Designing a Minibinder Against Diguanylate Cyclase from Vibrio cholerae

Target, diguanylate cyclase from Vibrio cholerae: MNRRAFKQQLSHALIKAKRSNMKLALLFFDLDKFKEINDTKGHEVGDLVLQEIAQRLKGSIRESDFCGRLGGDEFVVCLDLLQDHSGVINKAYQMLEKLQKPLQLNQESLEIGVSIGVALYPEQATQVPELLRIADEAMYTAKHQSGNTVYCAHQDKHDHTSLVS
Starting design, a 74-residue minibinder: MTLEELLKGYELNTLDELFQASFEVRFEIGDVMDYAKETGDKELYREWSRLFDEVKEYFEKRMKEETAKIEAQQ

Folding the sequences together gives this model.
């Protein structure tokens, strides 16, 4: 799904979520050091990497969920129709684990890290532009911390107030 | 098309402005790359793929600089 189609479907999903009092999560994906793969292996290998990542993303989501490509090495997923966000971070890490598995391309084995930013509707924002921006900012934070990780700016108060848990 | 031409008209002074501009510019480049892929224009795709990389490098540098300024004020 291209970027415009994804934004349109996200707009429809937000309307549906508001009517049904449901939640959703937006996940932004960035391939760590993808430029180096293009530079050292050529753009044809880079295109195969993008195709494999897209297949793995599509295979890791439910039928109610949807994914798109934002451009270059950036991808987006919407986890739709959630009753709560309690499984979102774990799901993001499960997706990361699948994406970082070695890629078998043209008799080569390649590994690539993935940085994932998470935004939560409605807790962080209720409008498409703001949700996308928050997920993008979270993706940048994941990349800046270490790469190959997940970041979400929203946390429950329990994590901020407990030294024992 | 150059990085300077793409950035023309954007406010680039605060961290929020950098994130907003980065997001919008990457989306614009993505439109051109999608078009190039759909029409089989390999030269256009390659040219704009390089520009996408340049934009990411520029904004990562600028965001790192602005983050460091904020941390230094704390």
């Amino acid at each position: 799904m291209n970027r415009r189609a994804f934004k349109q479907q996200l707009s429809h999903a937000l309307i549906k979520a508001k009517r049904s009092n449901m939640k959703l999560a937006l996940l932004f994906f960035d391939l760590d050091k993808f430029k180096e793969i293009n530079d050292t292996k050529g753009h044809e290998v880079g295109d195969l990497v993008l195709q494999e990542i897209a297949q793995r993303l599509k295979g890791s989501i439910r039928e109610s969920d949807f994914c798109g490509r934002l451009g270059g090495d950036e991808f987006v997923v919407c986890l739709d129709l959630l009753q709560d966000h309690s499984g979102v971070i774990n799901k993001a890490y499960q997706m990361l684990e699948k994406l970082q598995k070695p890629l078998q391309l043209n008799q080569e084995s390649l590994e690539i890290g993935v940085s994932i930013g998470v935004a939560l509707y409605p807790e962080q924002a209720t409008q498409v532009p703001e949700l996308l921006r928050i997920a993008d900012e979270a993706m940048y934070t994941a990349k800046h911390q270490s790469g190959n990780t997940v970041y979400c700016a929203h946390q429950d108060k329990h994590d901020h107030t407990s030294l024992v848990s | 098309m150059t990085l300077e031409e793409l950035l023309k008209g954007y406010e680039l002074n605060t961290l929020d402005e950098l994130f907003q501009a980065s997001f919008e510019v990457r989306f614009e480049i993505g439109d051109v790359m999608d078009y190039a892929k759909e029409t089989g224009d390999k030269e256009l795709y390659r040219e704009w793929s390089r520009l996408f990389d340049e934009v990411k490098e520029y904004f990562e540098k600028r965001m790192k600089e602005e983050t460091a300024k904020i941390e230094a004020q704390q």
Both the structures and the outcomes described here are computed from modelled complexes of target and binder, not measured.

1. What happens if the starting design takes four mutations at once, D34→E, F52→K, E60→G and M63→F? D34, on helix 2, lies close to the target's N2 and R3 but makes little of them. The other three sit on helix 3: F52 lies against the target's G71, G72 and E74, E60 forms a salt bridge with K143, and M63 rests on Y140.
Prediction: this is a poorer predicted binder, so the starting design remains the best design so far. The model gives no reliable placement for the new side chains. One plausible reason is that G60 has no side chain with which to hold K143, but the four mutations cannot be separated.

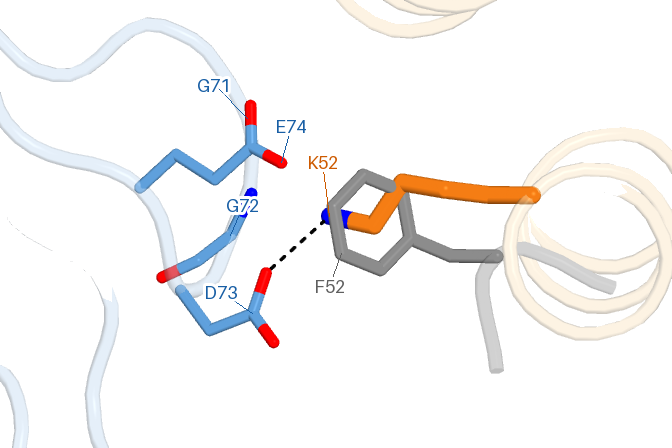
Close-up of F52→K, with the old side chain in gray, the new one in orange and the target's G71, G72, D73 and E74 in blue. Only one of the repeated predictions is pictured each time, with dashes for its possible hydrogen bonds; the description keeps to bonds found in a majority of the models.

2. Can the middle of helix 2 carry a negative charge? Here F23→E is paired with E60→Q on helix 3. F23 sits against the target's F28, L132 and D136, while E60 makes its salt bridge with K143.
Prediction: the pair is predicted to be very harmful, and the best design so far is unchanged. Again no trustworthy pose shows where the new residues go. A likely reason is that E23 would put charge beside greasy F28 and L132 and near the like-charged D136, though losing the charge at 60 may also contribute.

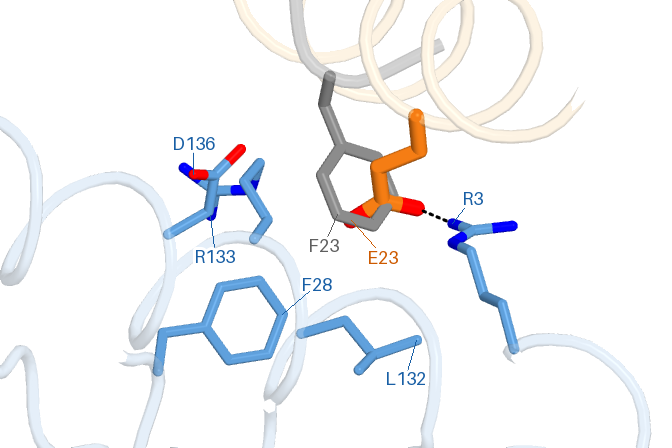
Close-up of F23→E, with the target's R3, F28, L132, R133 and D136.

3. Does position 27 need its aromatic ring? F27→Q, on helix 2, is tried with T67→I, near the end of helix 3. F27 packs against the target's R3, K7 and L70, and its backbone hydrogen-bonds to R3. T67 has no lasting contact with the target.
Prediction: binding is stronger, and this becomes the best design so far. Q27 keeps the backbone hydrogen bond, adds side-chain hydrogen bonds to R3 and K7, and gives up L70. I67 now rests on Y140 and H144. The gain may come from new polar contacts at one site and new apolar contact at the other; the pair does not show which matters more.

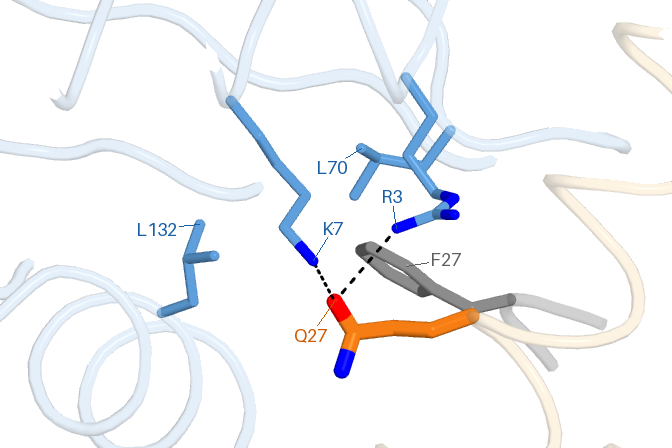
Close-up of F27→Q, with the target's R3, K7, L70 and L132.

4. If Q27 already hydrogen-bonds to two basic residues, would a full negative charge do more? Q27→E is combined with F19→M, also on helix 2. Q27 touches the target's R3 and K7, and F19 lies against E137 and Y140.
Prediction: the two mutations together are predicted to be harmless, leaving binding about the same, and the best design so far stays in place. M19 keeps both of the contacts F19 had. E27 forms salt bridges with R3 and K7 but loses the backbone hydrogen bond to R3. Perhaps the new charge pairs merely replace the hydrogen bonds given up.

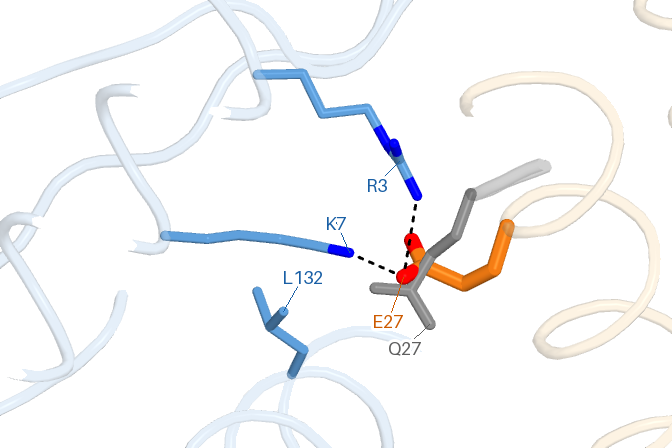
Close-up of Q27→E, with the target's R3, K7 and L132.

5. What if the large ring at 23 is traded for a smaller apolar side chain? F23→L comes with M33→E, both on helix 2. F23 packs against the target's F28, L132, R133 and D136; M33 only grazes G72.
Prediction: binding is much stronger, and this design becomes the best so far. L23 gives up F28 but holds the other three contacts. E33 now lies against G71 and hydrogen-bonds to the backbone of G72, and the unchanged R46 reaches H43 and forms a salt bridge with D47. The added polar contacts are a reasonable explanation, but the two mutations are not tested apart.

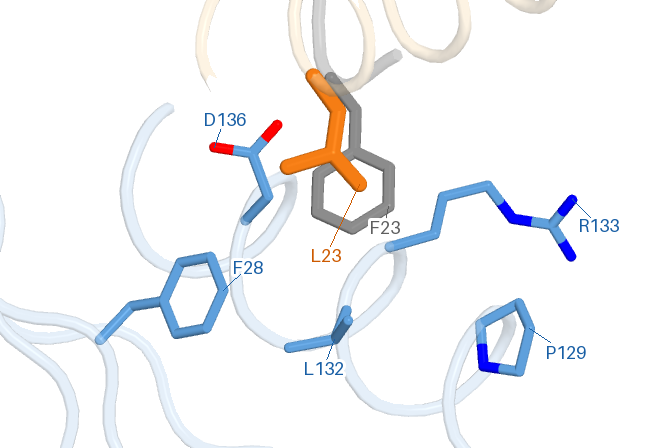
Close-up of F23→L, with the target's F28, P129, L132, R133 and D136.

6. Is a negative charge at 23 any easier to accept in this improved setting? L23→E is made alongside F52→K on helix 3. L23 touches the target's L132, R133 and D136, and F52 covers G71, G72 and E74.
Prediction: this is a far poorer predicted binder, and the best design so far is kept. The modelled interface is too uncertain to read new contacts from. As before, an acid beside L132 and D136 looks unfavorable, by inference, while the loss of the ring at 52 could share the blame.

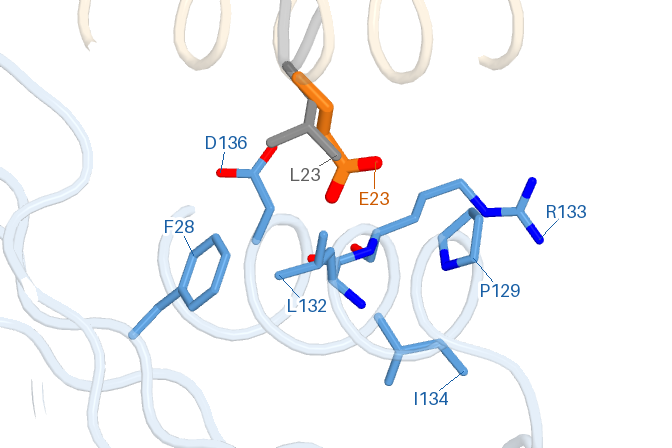
Close-up of L23→E, laid onto the earlier design's pose, with the target's F28, P129, L132, R133, I134 and D136.

7. Would an aromatic residue with a polar end suit position 23, and a branched apolar one suit 52? The mutations are L23→Y and F52→I. The old residues touch the target's L132, R133 and D136 from helix 2, and G71, G72 and E74 from helix 3.
Prediction: the combination is predicted to be very harmful, so the best design so far stands. Y23 meets F28 and D136 but loses L132 and R133, while I52 finds no steady partner. E33 also leaves G71, and E57 leaves K35. Isoleucine is smaller than phenylalanine and may not reach the glycine surface, although Y23 may be equally at fault.

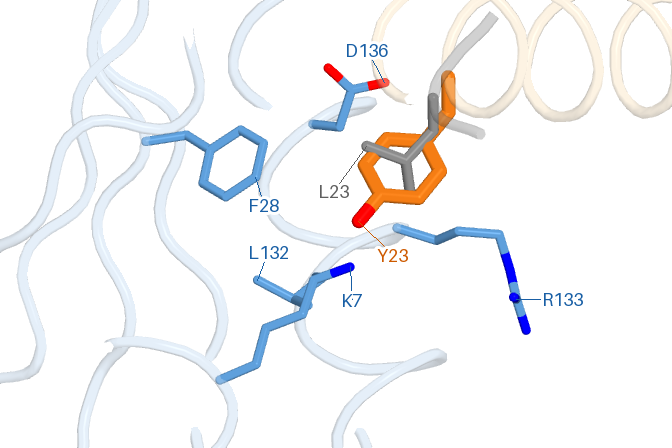
Close-up of L23→Y, with the target's K7, F28, L132, R133 and D136.

8. Can small adjustments along helix 2 help? This design combines F19→L, D31→E, K37→H and E38→D. F19 packs on the target's E137 and Y140, D31 forms a salt bridge with R3, K37 sits near the like-charged R69, and E38 hydrogen-bonds to N2.
Prediction: binding is weaker, and the best design so far does not change. L19 keeps E137 and swaps Y140 for L163. E31 hardly engages R3 or R4, H37 has no steady contact, and D38 only skims N2. Moving K37's charge away from R69 does not rescue the group; the weakened hold on R3 and N2 is a possible reason.

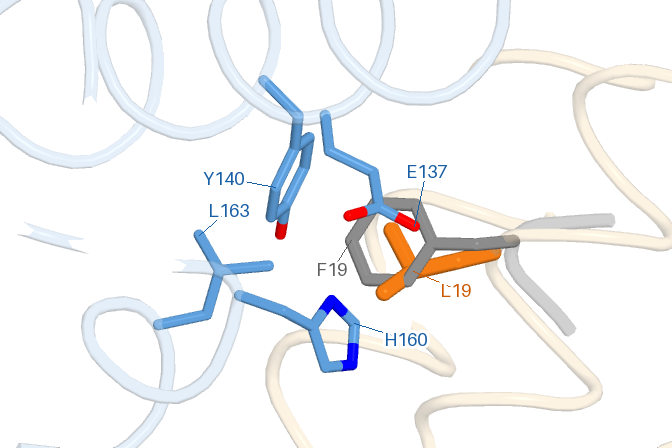
Close-up of F19→L, with the target's E137, Y140, H160 and L163.

9. How much might depend on the positive charge at 26? R26→E, on helix 2, is paired with D53→N on helix 3. R26 makes salt bridges with the target's E74 and D136, and D53 rests against K35.
Prediction: this is a much poorer predicted binder, and the best design so far remains. No dependable pose emerges for the new residues. Charge offers a simple inference: E26 would face two acids where an arginine had paired with both. D53→N also removes a charge near K35, so its share is unknown.

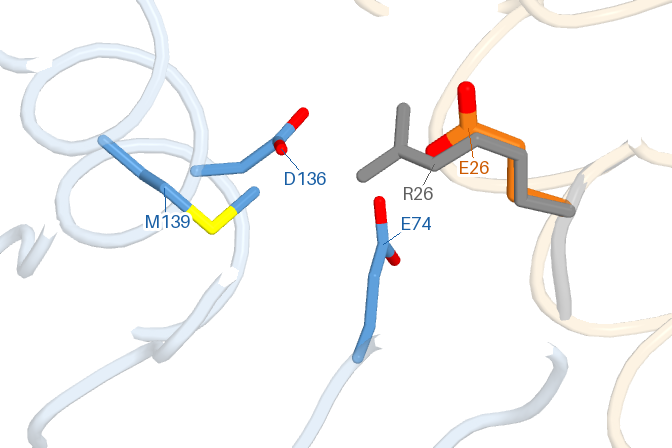
Close-up of R26→E, laid onto the earlier design's pose, with the target's E74, D136 and M139.

10. Could apolar side chains replace polar ones across this surface? Four mutations are made: F19→I, L23→M and R26→M on helix 2, and Y45→F on helix 3. F19 touches the target's E137 and Y140, L23 touches L132, R133 and D136, R26 pairs with E74 and D136, and Y45 hydrogen-bonds to R69.
Prediction: the set is predicted to be very harmful, and the best design so far is retained. The model is unsure of the resulting interface. Methionine cannot form R26's salt bridges, nor can phenylalanine supply tyrosine's hydroxyl, so lost polar pairing is a likely factor, with no single mutation isolated.

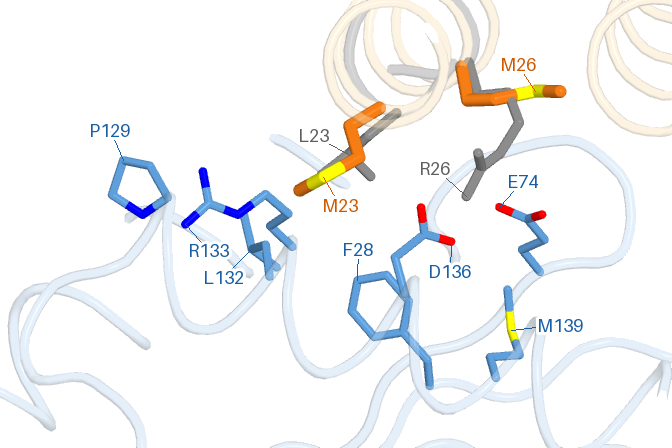
Close-up of L23→M and R26→M, laid onto the earlier design's pose, with the target's F28, E74, P129, L132, R133, D136 and M139.

11. What if position 27 receives the largest aromatic side chain? Q27→W is joined by F19→L and D34→L on helix 2 and E60→D on helix 3. Q27 lies on the target's R3 and hydrogen-bonds to it through its backbone; F19 touches E137 and Y140; D34 touches N2 and hydrogen-bonds to the backbone of R3; E60 pairs with K143.
Prediction: binding is stronger, and this becomes the best design so far. W27 spreads over R3, K7, L70 and L132. L34 settles on R69 and G71, L19 keeps E137, and D60 hydrogen-bonds to Y140 instead of pairing with K143. E33 also gains a salt bridge with R69. The broader apolar contact of W27 probably helps, but it is one change among four.

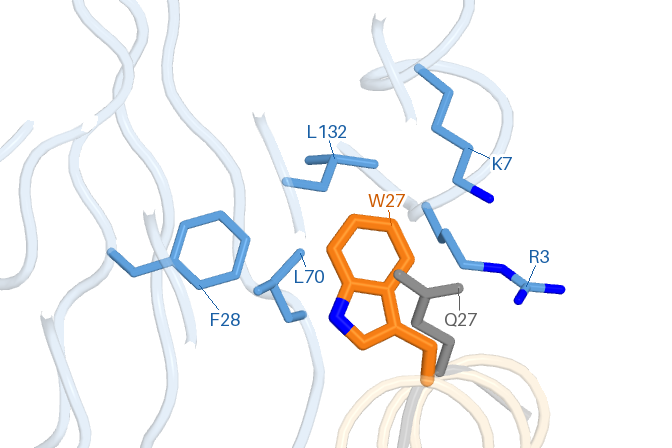
Close-up of Q27→W, with the target's R3, K7, F28, L70 and L132.

12. Can the charged residues be reshuffled? This design carries D31→E on helix 2 and Y45→K, R46→E and E57→M on helix 3. D31 pairs with the target's R3, Y45 hydrogen-bonds to D47, R46 pairs with D47 and touches H43, and E57 pairs with K35.
Prediction: this is a far poorer predicted binder, and the best design so far holds. K45 does gain a salt bridge with D47, but E31 merely packs on R3, E46 has no steady contact, and M57 touches K35 without pairing. One new charge pair probably does not repay the three lost.

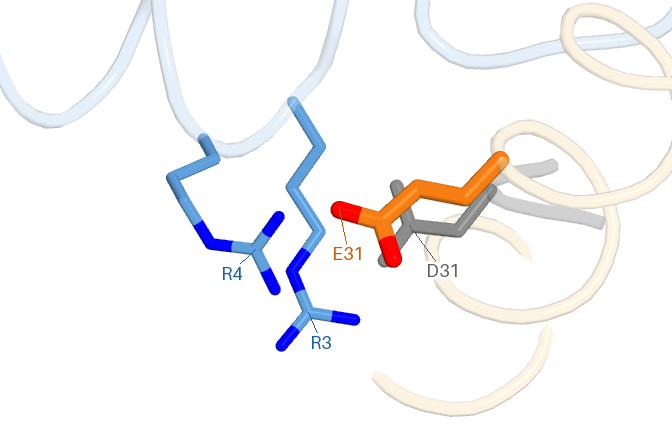
Close-up of D31→E, with the target's R3 and R4.

13. Will a smaller ring do at 27, with a positive charge at 52? The mutations are W27→F and F52→R. W27 covers the target's R3, K7, L70 and L132, and F52 covers G71, G72 and E74.
Prediction: binding is weaker, so the best design so far stays. F27 keeps all but K7. R52 still touches both glycines and forms a salt bridge with E74, yet E33 loses R69 and G71. The smaller ring and the disturbed contacts of E33 may outweigh the added charge pair.

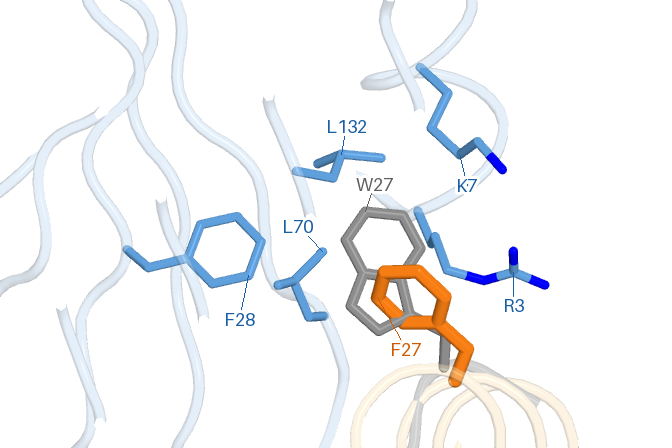
Close-up of W27→F, with the target's R3, K7, F28, L70 and L132.

14. What if that same pair, W27→F and F52→R, is joined by E17→G and R46→E? E17, on helix 2, has no steady contact; R46 touches the target's H43 and pairs with D47. W27 and F52 have the contacts just described.
Prediction: the four are predicted to be very harmful, and the best design so far is unchanged. F27 touches F28 as well as R3, L70 and L132, and R52 pairs with E74, but E46 contacts nothing steadily. An acid near D47 is a plausible reason for the heavier loss, although E17→G could also matter through the helix itself.

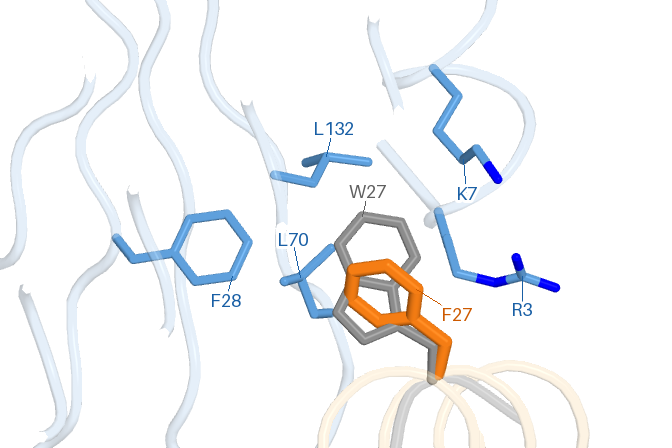
Close-up of W27→F, with the target's R3, K7, F28, L70 and L132.

15. Do residues away from the interface matter? E11→D lies in a loop and E17→Q on helix 2, and neither old residue has a steady contact with the target.
Prediction: both together are predicted to be harmless, with binding about the same, and the best design so far is kept. The new residues touch nothing steadily either, though D53 now rests against the target's K35. Distance from the target is the simplest explanation.

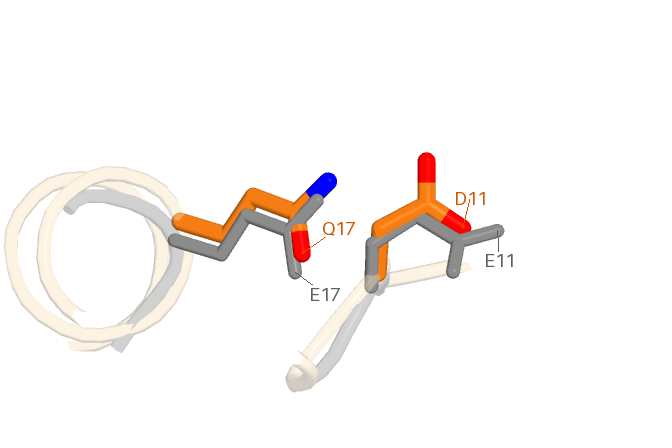
Close-up of E11→D and E17→Q, with no target residue close enough to be drawn.

16. Can lysine become arginine at 56 while 52 turns small and polar? K56→R and F52→N are both on helix 3. K56 makes salt bridges with the target's D30, D73 and E74, despite the nearby like charge of K143; F52 packs on G71, G72 and E74.
Prediction: this is a much poorer predicted binder, and the best design so far remains in place. R56 keeps all three salt bridges, whereas N52 touches only G71, and E33 loses R69 and G71. The shrunken contact at 52 is therefore the likelier problem, though not a proven one.

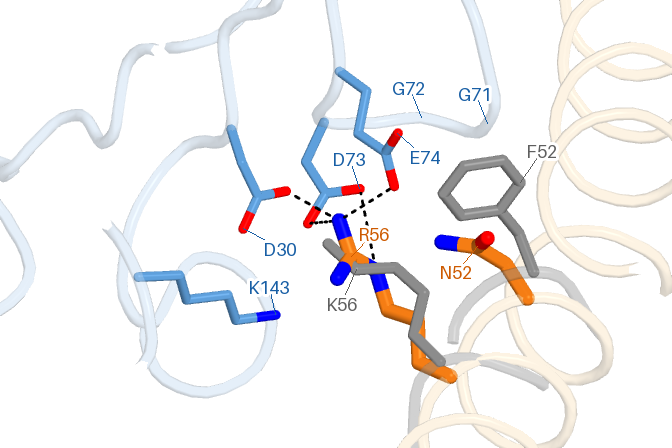
Close-up of K56→R and F52→N, with the target's D30, G71, G72, D73, E74 and K143.

17. What if two side chains around the target's glycines are cut back? E33→S is on helix 2 and F52→G on helix 3. E33 pairs with the target's R69, packs on G71 and hydrogen-bonds to the backbone of G72; F52 packs on G71, G72 and E74.
Prediction: the pair is predicted to be very harmful, and the best design so far is not replaced. Neither S33 nor G52 keeps a steady contact, and L34 also leaves R69 and G71. Losing both side chains' contacts is a sufficient-looking reason, but their separate effects are unknown.

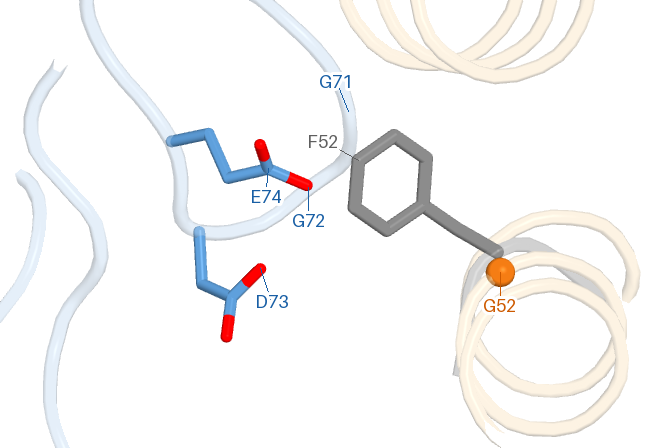
Close-up of F52→G, with the target's G71, G72, D73 and E74.

The overall best is the design from question 11. It differs from the start by F19→L, F23→L, F27→W, M33→E, D34→L, E60→D and T67→I, and is a far better predicted binder.
Final design: MTLEELLKGYELNTLDELLQASLEVRWEIGDVELYAKETGDKELYREWSRLFDEVKEYFDKRMKEEIAKIEAQQ

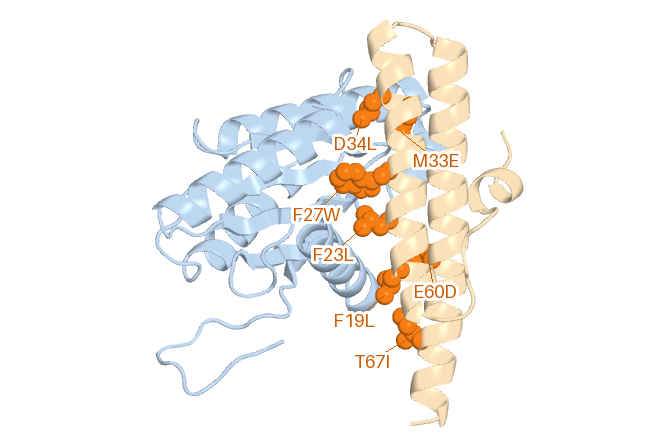
The whole final complex, with the target in pale blue, the binder in pale orange and the side chains that differ from the start as orange spheres.

What does this target want from a binder? The predictions favor an apolar patch bordered by well-matched charges. On helix 2, position 23 favors leucine against the target's L132; glutamate there falls in two very poor designs, and tyrosine and methionine in one each, always with companions. Position 27 tolerates several chemistries, but tryptophan, covering R3, K7, L70 and L132, appears in the best design. Position 19 is forgiving: leucine occurs in both a better and a poorer design.

On helix 3, F52 deserves protection. Lysine, isoleucine, arginine, asparagine and glycine all appear there only in poorer designs, though never alone. An aromatic side chain over G71 and G72 is the safest choice.

Around this patch, the predictions favor positive residues facing the target's acids: R26 toward E74 and D136, R46 toward D47, and K56 toward D30, D73 and E74. They favor negative residues facing its bases: D31 toward R3, E33 toward R69, and E57 toward K35. At 60, aspartate is acceptable in the best design, while glycine and glutamine occur in poorer ones.

What is best avoided is reversing a charge at 26 or 46, placing an acid at 23, or trimming 33 and 52 together. A new salt bridge is no guarantee either, since several poorer designs gain one while losing contacts elsewhere. Most mutations were tested in groups, so these are leanings to test one at a time, not settled rules.